Researcher: The surface this antibody Fv covers is a patch of strands and neighbouring loops on a phage head-tail joining protein from Oscillospiraceae.

The target sequence: MSIMSNMQRVSLLRNVPIRSPTTGAVEQHLQSVGSIDMAIYQDDTLRISQTVQGDVTSHIGISAETAAKTDDVIVCADNRQYKVCTMPVGGRYKMVRLKELTGSDG

The starting design: VH: EVQLVESGGGLVQPGGSLRLSCAASGFSISSSLIHWVRQAPGKGLEWVGWILPGIDLTDYADSVKGRFTISADTSKNTAYLQMNSLRAEDTAVYYCARGFGALAYWGQGTLVTVSS VL: DIQMTQSPSSLSASVGDRVTITCRASQDVGSYLAWYQQKPGKAPKLLIYSASSLQSGVPSRFSGSGSGTDFTLTISSLQPEDFATYYCQQSYSYRYTFGQGTKVEIK

Predicted structure:
């Protein structure tokens, strides 16, 4: 296991409302809305917790870019995926709280 | 095992300077958020600031901003607290700690006494 | 910055008592709150993280609850080793702040 500080290019996916041409109903579809540079760090507390779900974030994302929003899905080049849990705050770099998405479609 | 060891505390006159070290082992500080937290004698805990050494990002409490500087040398796996323009109210045990959320890892602390 | 106010500042209790300590944040901090125990001459020890998650190695008599602005640490049956000072701390803003502490003393 390695905790590495790497700035990497990640994709942002966001649920957007799209009207179904077949049913006329508005459906949520996960679409790419861009890419940003982000460094992703594993939160040490996760390994100690093991059993807690819900509000516990698993990772911290650091980016100078402001495009990410709560509930976006971050997709890395190695196909790891993270849900954005909090709105970015702070100065030059935004510290974005992330939850790793495991074994599921994002 | 994760360890943090502070050093460099001592007696210093008001207006003086002192540099504290936080030597880390069992993990790389380049992938960690490293904090300084202080505690004046008989008082509560006060967050001083943090550094994210991989990108040299820092933040500070208002009480020390402009006087204290946090830095790191990743090749030595060590964080530093440079304290300038010291005042009597800066007298405290200084801890370094690690955590992105809760602070699960703490050093033993090093005492800084600012006195004439 | 987010101010953290603990209540009470101190309390006296007997072994076996149920002890409740409260912490109020000046603004919504979600669940990004931790509780620490500190004994004289020692570094703080993490008890609870994420408001209600028990840190590994911490006895189950400790529990945390709350979210947003109001949080509680409970010790269900006070033991002799629990006489200490307790601190809450928020990490929502990453400009970390601690409560002023609650000293739990023997009655």
């Amino acid at each position: 296991m390695s905790i590495m500080s790497n700035m990497q290019r990640v994709s942002l996916l966001r649920n957007v409302p799209i009207r179904s041409p077949t049913t006329g109903a508005v459906e949520q579809h996960l679409q790419s809305v861009g890419s940003i540079d982000m460094a992703i760090y594993q939160d040490d507390t996760l390994r100690i917790s093991q059993t807690v779900q819900g509000d516990v974030t698993s990772h911290i994302g650091i980016s100078a870019e402001t495009a990410a929003k709560t509930d976006d899905v971050i997709v890395c080049a190695d196909n790891r995926q993270y849900k954005v849990c909090t709105m970015p705050v702070g100065g030059r770099y935004k510290m974005v709280r992330l939850k790793e998405l495991t074994g599921s479609d994002g | 095992e994760v360890q943090l060891v502070e050093s460099g505390g001592g007696l210093v006159q008001p207006g003086g300077s002192l540099r504290l070290s936080c030597a880390a082992s069992g993990f790389s500080i380049s992938s960690s958020l490293i904090h300084w937290v202080r505690q004046a004698p008989g008082k509560g805990l006060e967050w001083v600031g943090w550094i994210l050494p991989g990108i040299d990002l820092t933040d500070y409490a208002d009480s020390v901003k402009g006087r204290f500087t946090i830095s790191a040398d990743t090749s030595k796996n060590t964080a530093y607290l440079q304290m300038n323009s010291l005042r009597a109210e800066d007298t405290a045990v200084y801890y370094c700690a690690r955590g992105f959320g809760a602070l699960a890892y703490w050093g033993q602390g090093t005492l800084v006494t600012v006195s004439s | 910055d987010i101010q953290m106010t603990q209540s009470p500042s101190s309390l006296s209790a007997s072994v076996g008592d149920r002890v409740t300590i409260t912490c109020r944040a000046s603004q919504d901090v979600g669940s990004y709150l931790a509780w620490y125990q500190q004994k004289p001459g020692k570094a703080p020890k993490l008890l609870i993280y994420s408001a209600s998650s028990l840190q590994s190695g911490v006895p189950s008599r400790f529990s945390g609850s709350g979210s947003g602005t109001d949080f509680t640490l409970t010790i269900s049956s006070l033991q002799p080793e629990d006489f200490a000072t307790y601190y809450c701390q928020q990490s929502y803003s990453y400009r970390y702040t601690f409560g002023q502490g609650t000293k739990v003393e023997i009655k």

What holds them together?

Modeller: Every structure and outcome here is computed, and none has been tested experimentally. Numbering runs sequentially along each chain, and residues marked HC or LC belong to the binder's heavy or light chain. HC Trp50, Leu52 and Phe100 cover a largely hydrophobic strand surface made of target Tyr41, Ile60, Ile62 and Met95. HC Arg98 forms a salt bridge with target Asp44, while LC Tyr32, Ser91 and Tyr94 gather around target Arg97.

Researcher: LC Ser56, in CDR-L2, just grazes target Ile48. What does S56K do?

Modeller: It is predicted to be harmful. The mutant cannot be placed reliably, so the cause is unclear, though lysine's charge has nothing to pair with on an isoleucine.

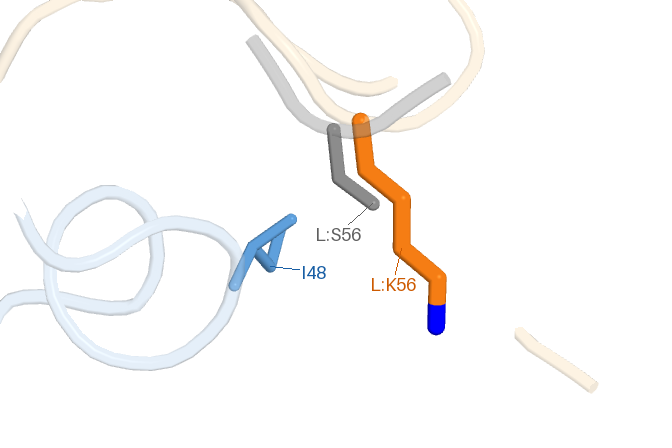
LC S56K beside target Ile48, with the old side chain gray, the new one orange and target residues blue. These views use one predicted model apiece and draw its polar contacts as dashes; the text counts only contacts that most of the models share.

Researcher: And LC S56H together with HC S30R, where the CDR-H1 serine brushes target Tyr41?

Modeller: This mutant comes out behind in the prediction, with no dependable pose. Both swaps add bulk at the rim, and either could be responsible.

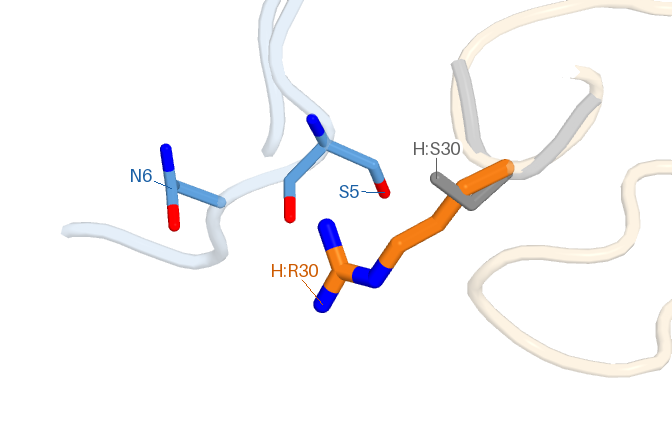
HC S30R, laid onto the earlier pose, with target Ser5 and Asn6.

Researcher: HC Leu33 in CDR-H1 has no lasting target contact, and HC Ala104 in CDR-H3 skims target Ile48. What about L33F with A104S?

Modeller: The modelled interface deteriorates sharply, and the binder's position becomes uncertain. A phenyl ring might crowd its neighbours, but its effect cannot be separated from the serine's.

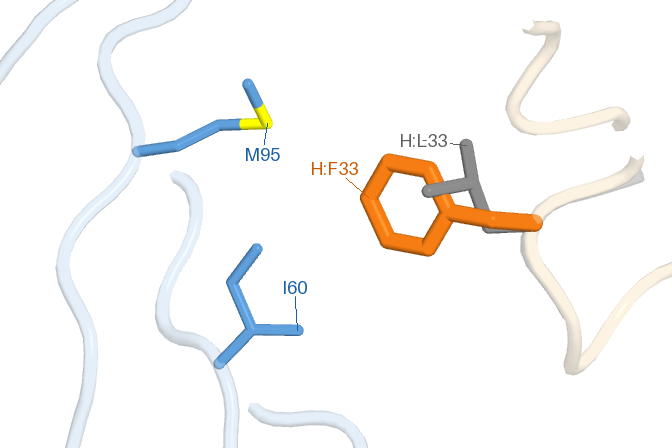
HC L33F with target Ile60 and Met95.

Researcher: LC Tyr92, in CDR-L3, lightly touches target Arg97. How does Y92K fare?

Modeller: It is far less likely to bind, by the model. There is no trustworthy pose to inspect, but a positive charge near that arginine may be repelled.

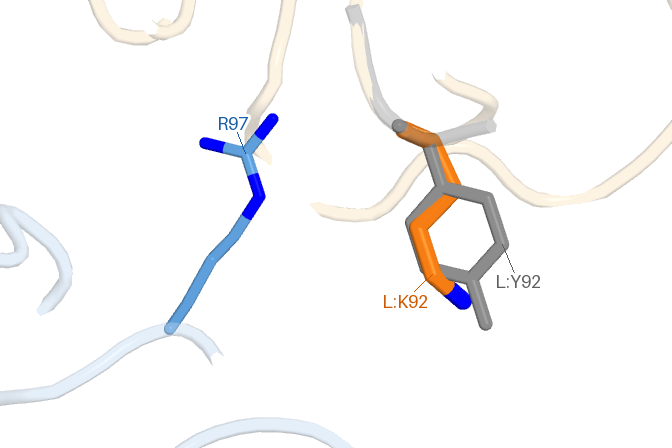
LC Y92K, laid onto the earlier pose, with target Arg97.

Researcher: LC Ser53, in CDR-L2, rests against target Val52. What happens with S53A?

Modeller: The swap is predicted to be helpful and enters the working design. Alanine keeps the valine contact, and elsewhere HC Ile55 gains one with target Met4. Shedding a hydroxyl probably suits such a nonpolar neighbour.

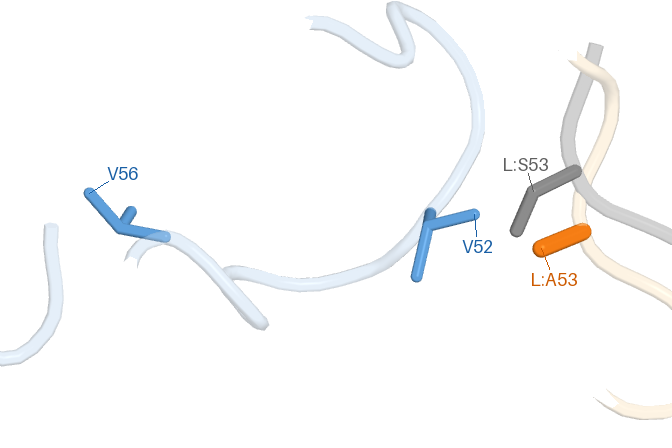
LC S53A with target Val52 and Val56.

Researcher: HC Gly54, in CDR-H2, makes a glancing contact with target Ile3. And G54A?

Modeller: It is predicted to destabilize the complex severely, leaving no clear binding position. The loop may need a backbone shape that glycine adopts easily, or there may be no room for a methyl group.

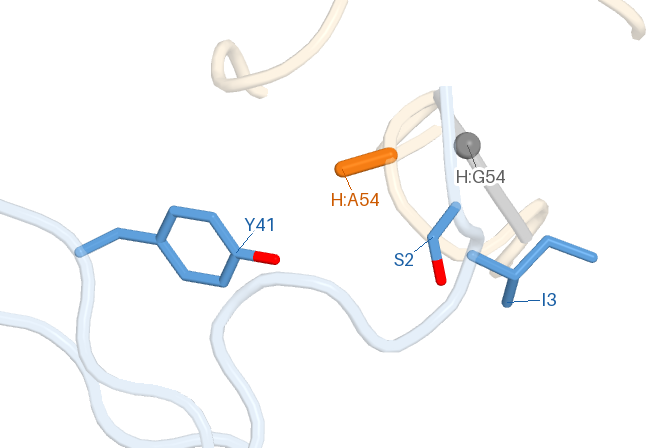
HC G54A with target Ser2, Ile3 and Tyr41.

Researcher: LC Tyr32, in CDR-L1, lies against target Thr86 and Arg97. What about Y32L?

Modeller: That mutant falls far behind in the prediction and has no settled pose. An aromatic face can stack against arginine's flat, charged end, which leucine cannot match, so that is a plausible loss.

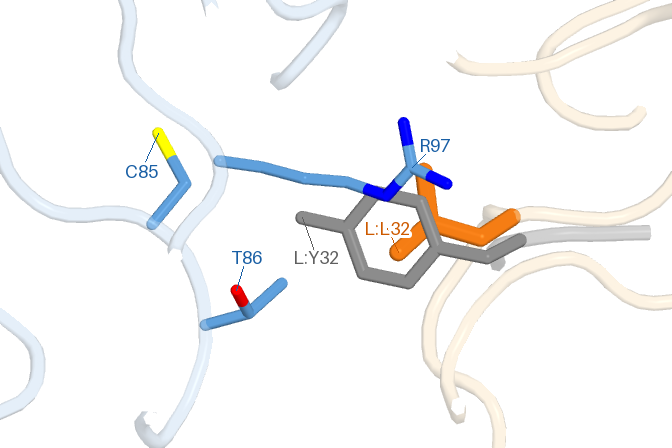
LC Y32L with target Cys85, Thr86 and Arg97.

Researcher: In the working design, LC Tyr92 leans on target Val89, and its backbone hydrogen-bonds to target Arg97. What does Y92R do?

Modeller: It is predicted to be very harmful, again without a reliable placement. Lysine and arginine both remove the ring and add positive charge near target Arg97, and either effect could explain their shared result.

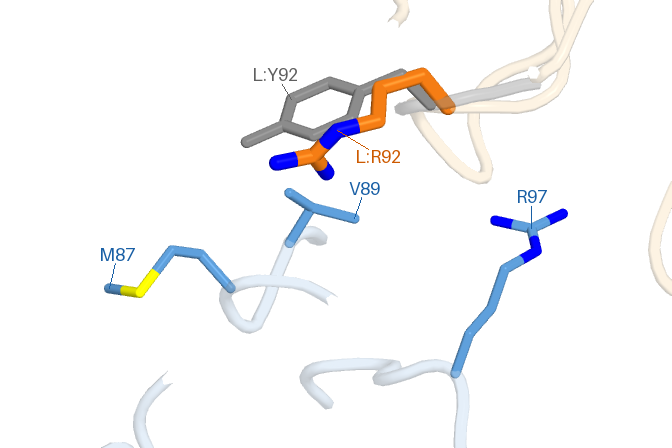
LC Y92R with target Met87, Val89 and Arg97.

Researcher: HC Leu57, in CDR-H2, touches target Tyr93. LC Tyr49, in the framework, contacts target Leu46 and Ser49 and hydrogen-bonds to the Leu46 backbone. What about HC L57Y with LC Y49F?

Modeller: The modelled interface improves, and both swaps are carried forward. HC Tyr57 lies along target Arg92 and Tyr93 and hydrogen-bonds to the backbone of target Gly91, Arg92 and Tyr93. LC Phe49 gives up the hydrogen bond and nestles against target Leu46, Arg47 and Ile48. Nearby, LC Leu54 gains a backbone hydrogen bond with target Ser49 and a contact with target Gln50, and LC Gln55 bonds to the target Arg47 backbone. Both target loops seem better held, though neither swap can claim the gain alone.

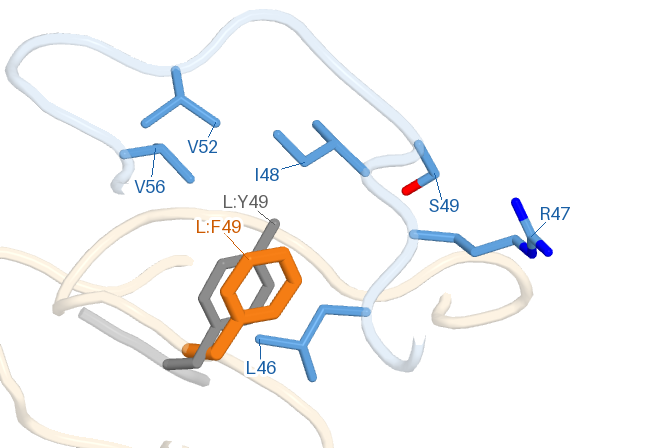
LC Y49F with target Leu46, Arg47, Ile48, Ser49, Val52 and Val56.

Researcher: Those two rings now lie on the target's Gly91 to Tyr93 and Leu46 to Ile48 stretches. What if they change through HC Y57G and LC F49I?

Modeller: The mutant is less likely to bind, by the model. Glycine loses the hydrogen bonds and only brushes target Tyr93, while isoleucine retains just target Leu46. The LC Gln55 bond to target Arg47 also goes, as does an HC Ile55 contact with target Ile3. Smaller side chains probably leave both loops less supported.

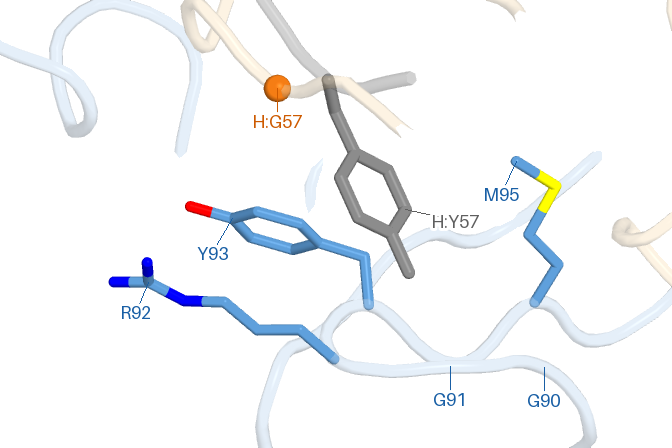
HC Y57G with target Gly90, Gly91, Arg92, Tyr93 and Met95.

Researcher: From the same working design and contacts, what about HC Y57F with LC F49Y?

Modeller: The pair is predicted to destabilize the complex. HC Phe57 touches target Tyr93 and Met95 but makes no hydrogen bonds to the loop, and LC Tyr49 merely skims target Thr45 and Thr51. HC Arg98 and Tyr105 lose target Thr45, and LC Leu54 loses its bond to target Ser49. Both rings remain, so hydroxyl placement seems to matter, although the two sites again change together.

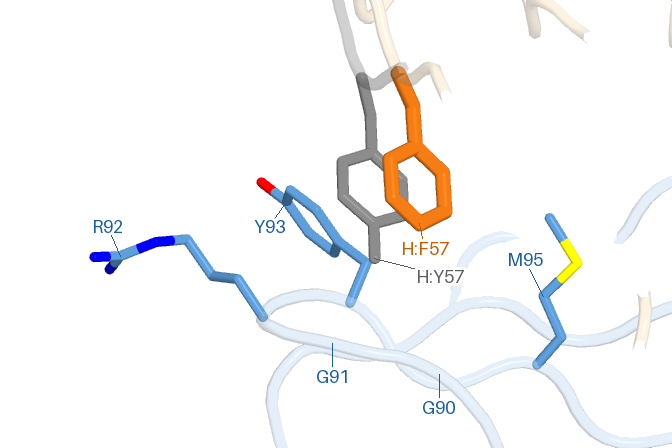
HC Y57F with target Gly90, Gly91, Arg92, Tyr93 and Met95.

Researcher: LC Ser93, in CDR-L3, has a faint contact with target Val89. How does S93V do?

Modeller: It comes out behind in the prediction. The new valine finds no consistent partner on the target, and the contacts do little to explain the decline.

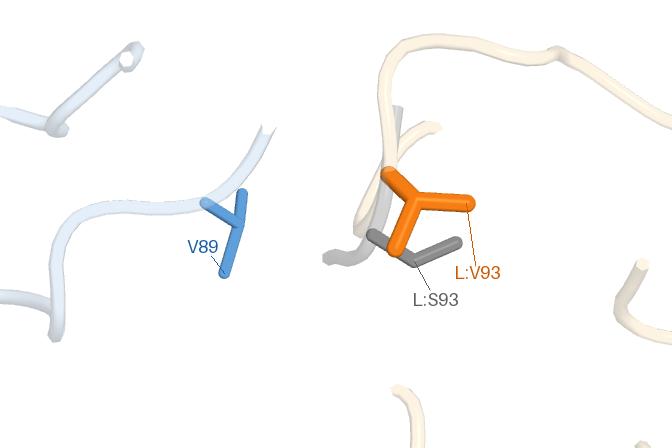
LC S93V with target Val89.

Researcher: HC Leu52, in CDR-H2, meets target Ile62. LC Tyr94, in CDR-L3, contacts target Ile60, Val89, Met95 and Arg97 and hydrogen-bonds to that arginine. What about HC L52F with LC Y94N?

Modeller: The modelled interface deteriorates. HC Phe52 reaches target Tyr41 as well as Ile62, but LC Asn94 only grazes target Val89 and Gly90. HC Phe100 loses target Tyr41 and gains a backbone bond to target Arg97, while HC Leu33 picks up target Met95. Losing the tyrosine's broad coverage is a likely cost, though that swap is not isolated.

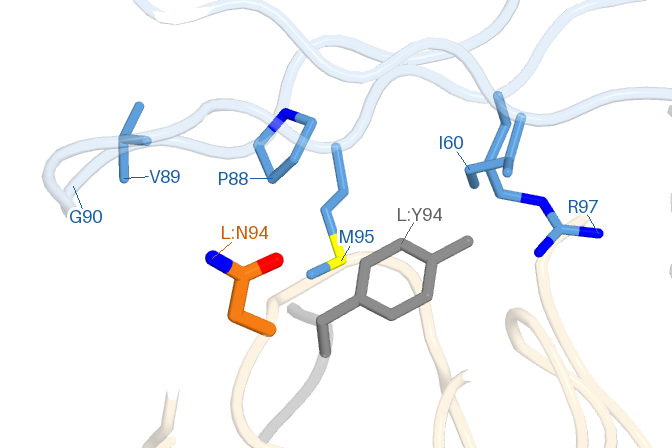
LC Y94N with target Ile60, Pro88, Val89, Gly90, Met95 and Arg97.

Researcher: HC Gly101, in CDR-H3, is in slight contact with target Asp43 and Arg97. And G101S?

Modeller: It is predicted to stabilize the complex and joins the working design. Serine hydrogen-bonds to target Asp43 through both backbone and side chain, and a small donor beside a carboxylate probably explains the gain. Around it, HC Arg98 shifts its packing from target Thr45 to Asp44, LC Phe49 gains target Thr45 as HC Tyr105 loses it, and LC Tyr32 loses target Thr57.

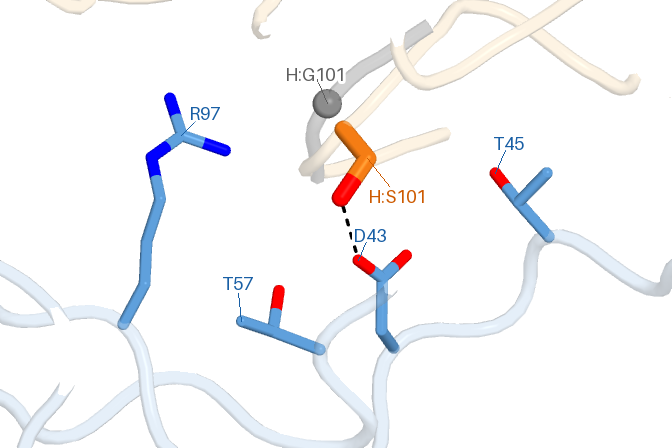
HC G101S with target Asp43, Thr45, Thr57 and Arg97.

Researcher: HC Ile55, in CDR-H2, sits against target Tyr93, and HC Ala102, in CDR-H3, grazes target Thr45. What about I55L with A102L?

Modeller: This mutant comes out ahead in the prediction, so both swaps stay. HC Leu55 spans target Met7, Ile62 and Tyr93, and HC Leu102 covers target Asp44 and Thr45. The HC Asp56 backbone now bonds to target Arg92, and HC Phe100 reaches target Ile62. HC Arg98 loses its packing with target Asp44 but keeps the salt bridge, and LC Phe49 loses target Leu46. The leucines probably fill space along the edges, with the credit undivided between them.

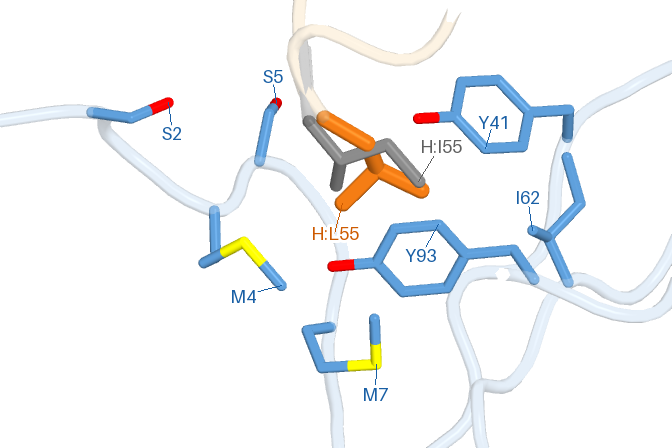
HC I55L with target Ser2, Met4, Ser5, Met7, Tyr41, Ile62 and Tyr93.

Researcher: Which design is best overall?

Modeller: That one, carrying HC I55L, L57Y, G101S and A102L, plus LC Y49F and S53A. It is far more likely to bind than the starting design, by the model, and its interface is predicted with confidence.

Its sequence: VH: EVQLVESGGGLVQPGGSLRLSCAASGFSISSSLIHWVRQAPGKGLEWVGWILPGLDYTDYADSVKGRFTISADTSKNTAYLQMNSLRAEDTAVYYCARGFSLLAYWGQGTLVTVSS VL: DIQMTQSPSSLSASVGDRVTITCRASQDVGSYLAWYQQKPGKAPKLLIFSASALQSGVPSRFSGSGSGTDFTLTISSLQPEDFATYYCQQSYSYRYTFGQGTKVEIK

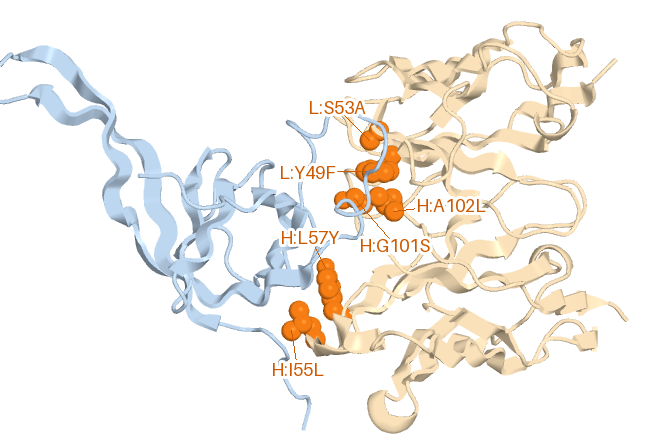
The whole final complex, with the target pale blue, the binder pale orange and side chains that differ from the start as orange spheres.

Researcher: So what does this target want from a binder?

Modeller: The predictions favor hydrophobic cover over target Tyr41, Ile60, Ile62 and Met95, supplied by HC Trp50, Leu52, Leu55 and Phe100. They favor tyrosines at LC 32, 92 and 94 around target Arg97, and polar partners for the acidic pair: HC Ser101 for target Asp43 and HC Arg98 for target Asp44. On the loops, the favored combination is HC Tyr57 bonding to the backbone of target Gly91 to Tyr93, with nonpolar HC Leu102, LC Phe49 and LC Ala53 along the stretch from target Asp44 to Val52. They disfavor lysine or arginine at LC 92, lysine at LC 56, valine at LC 93, alanine in place of HC Gly54, and trading the interface rings for smaller side chains.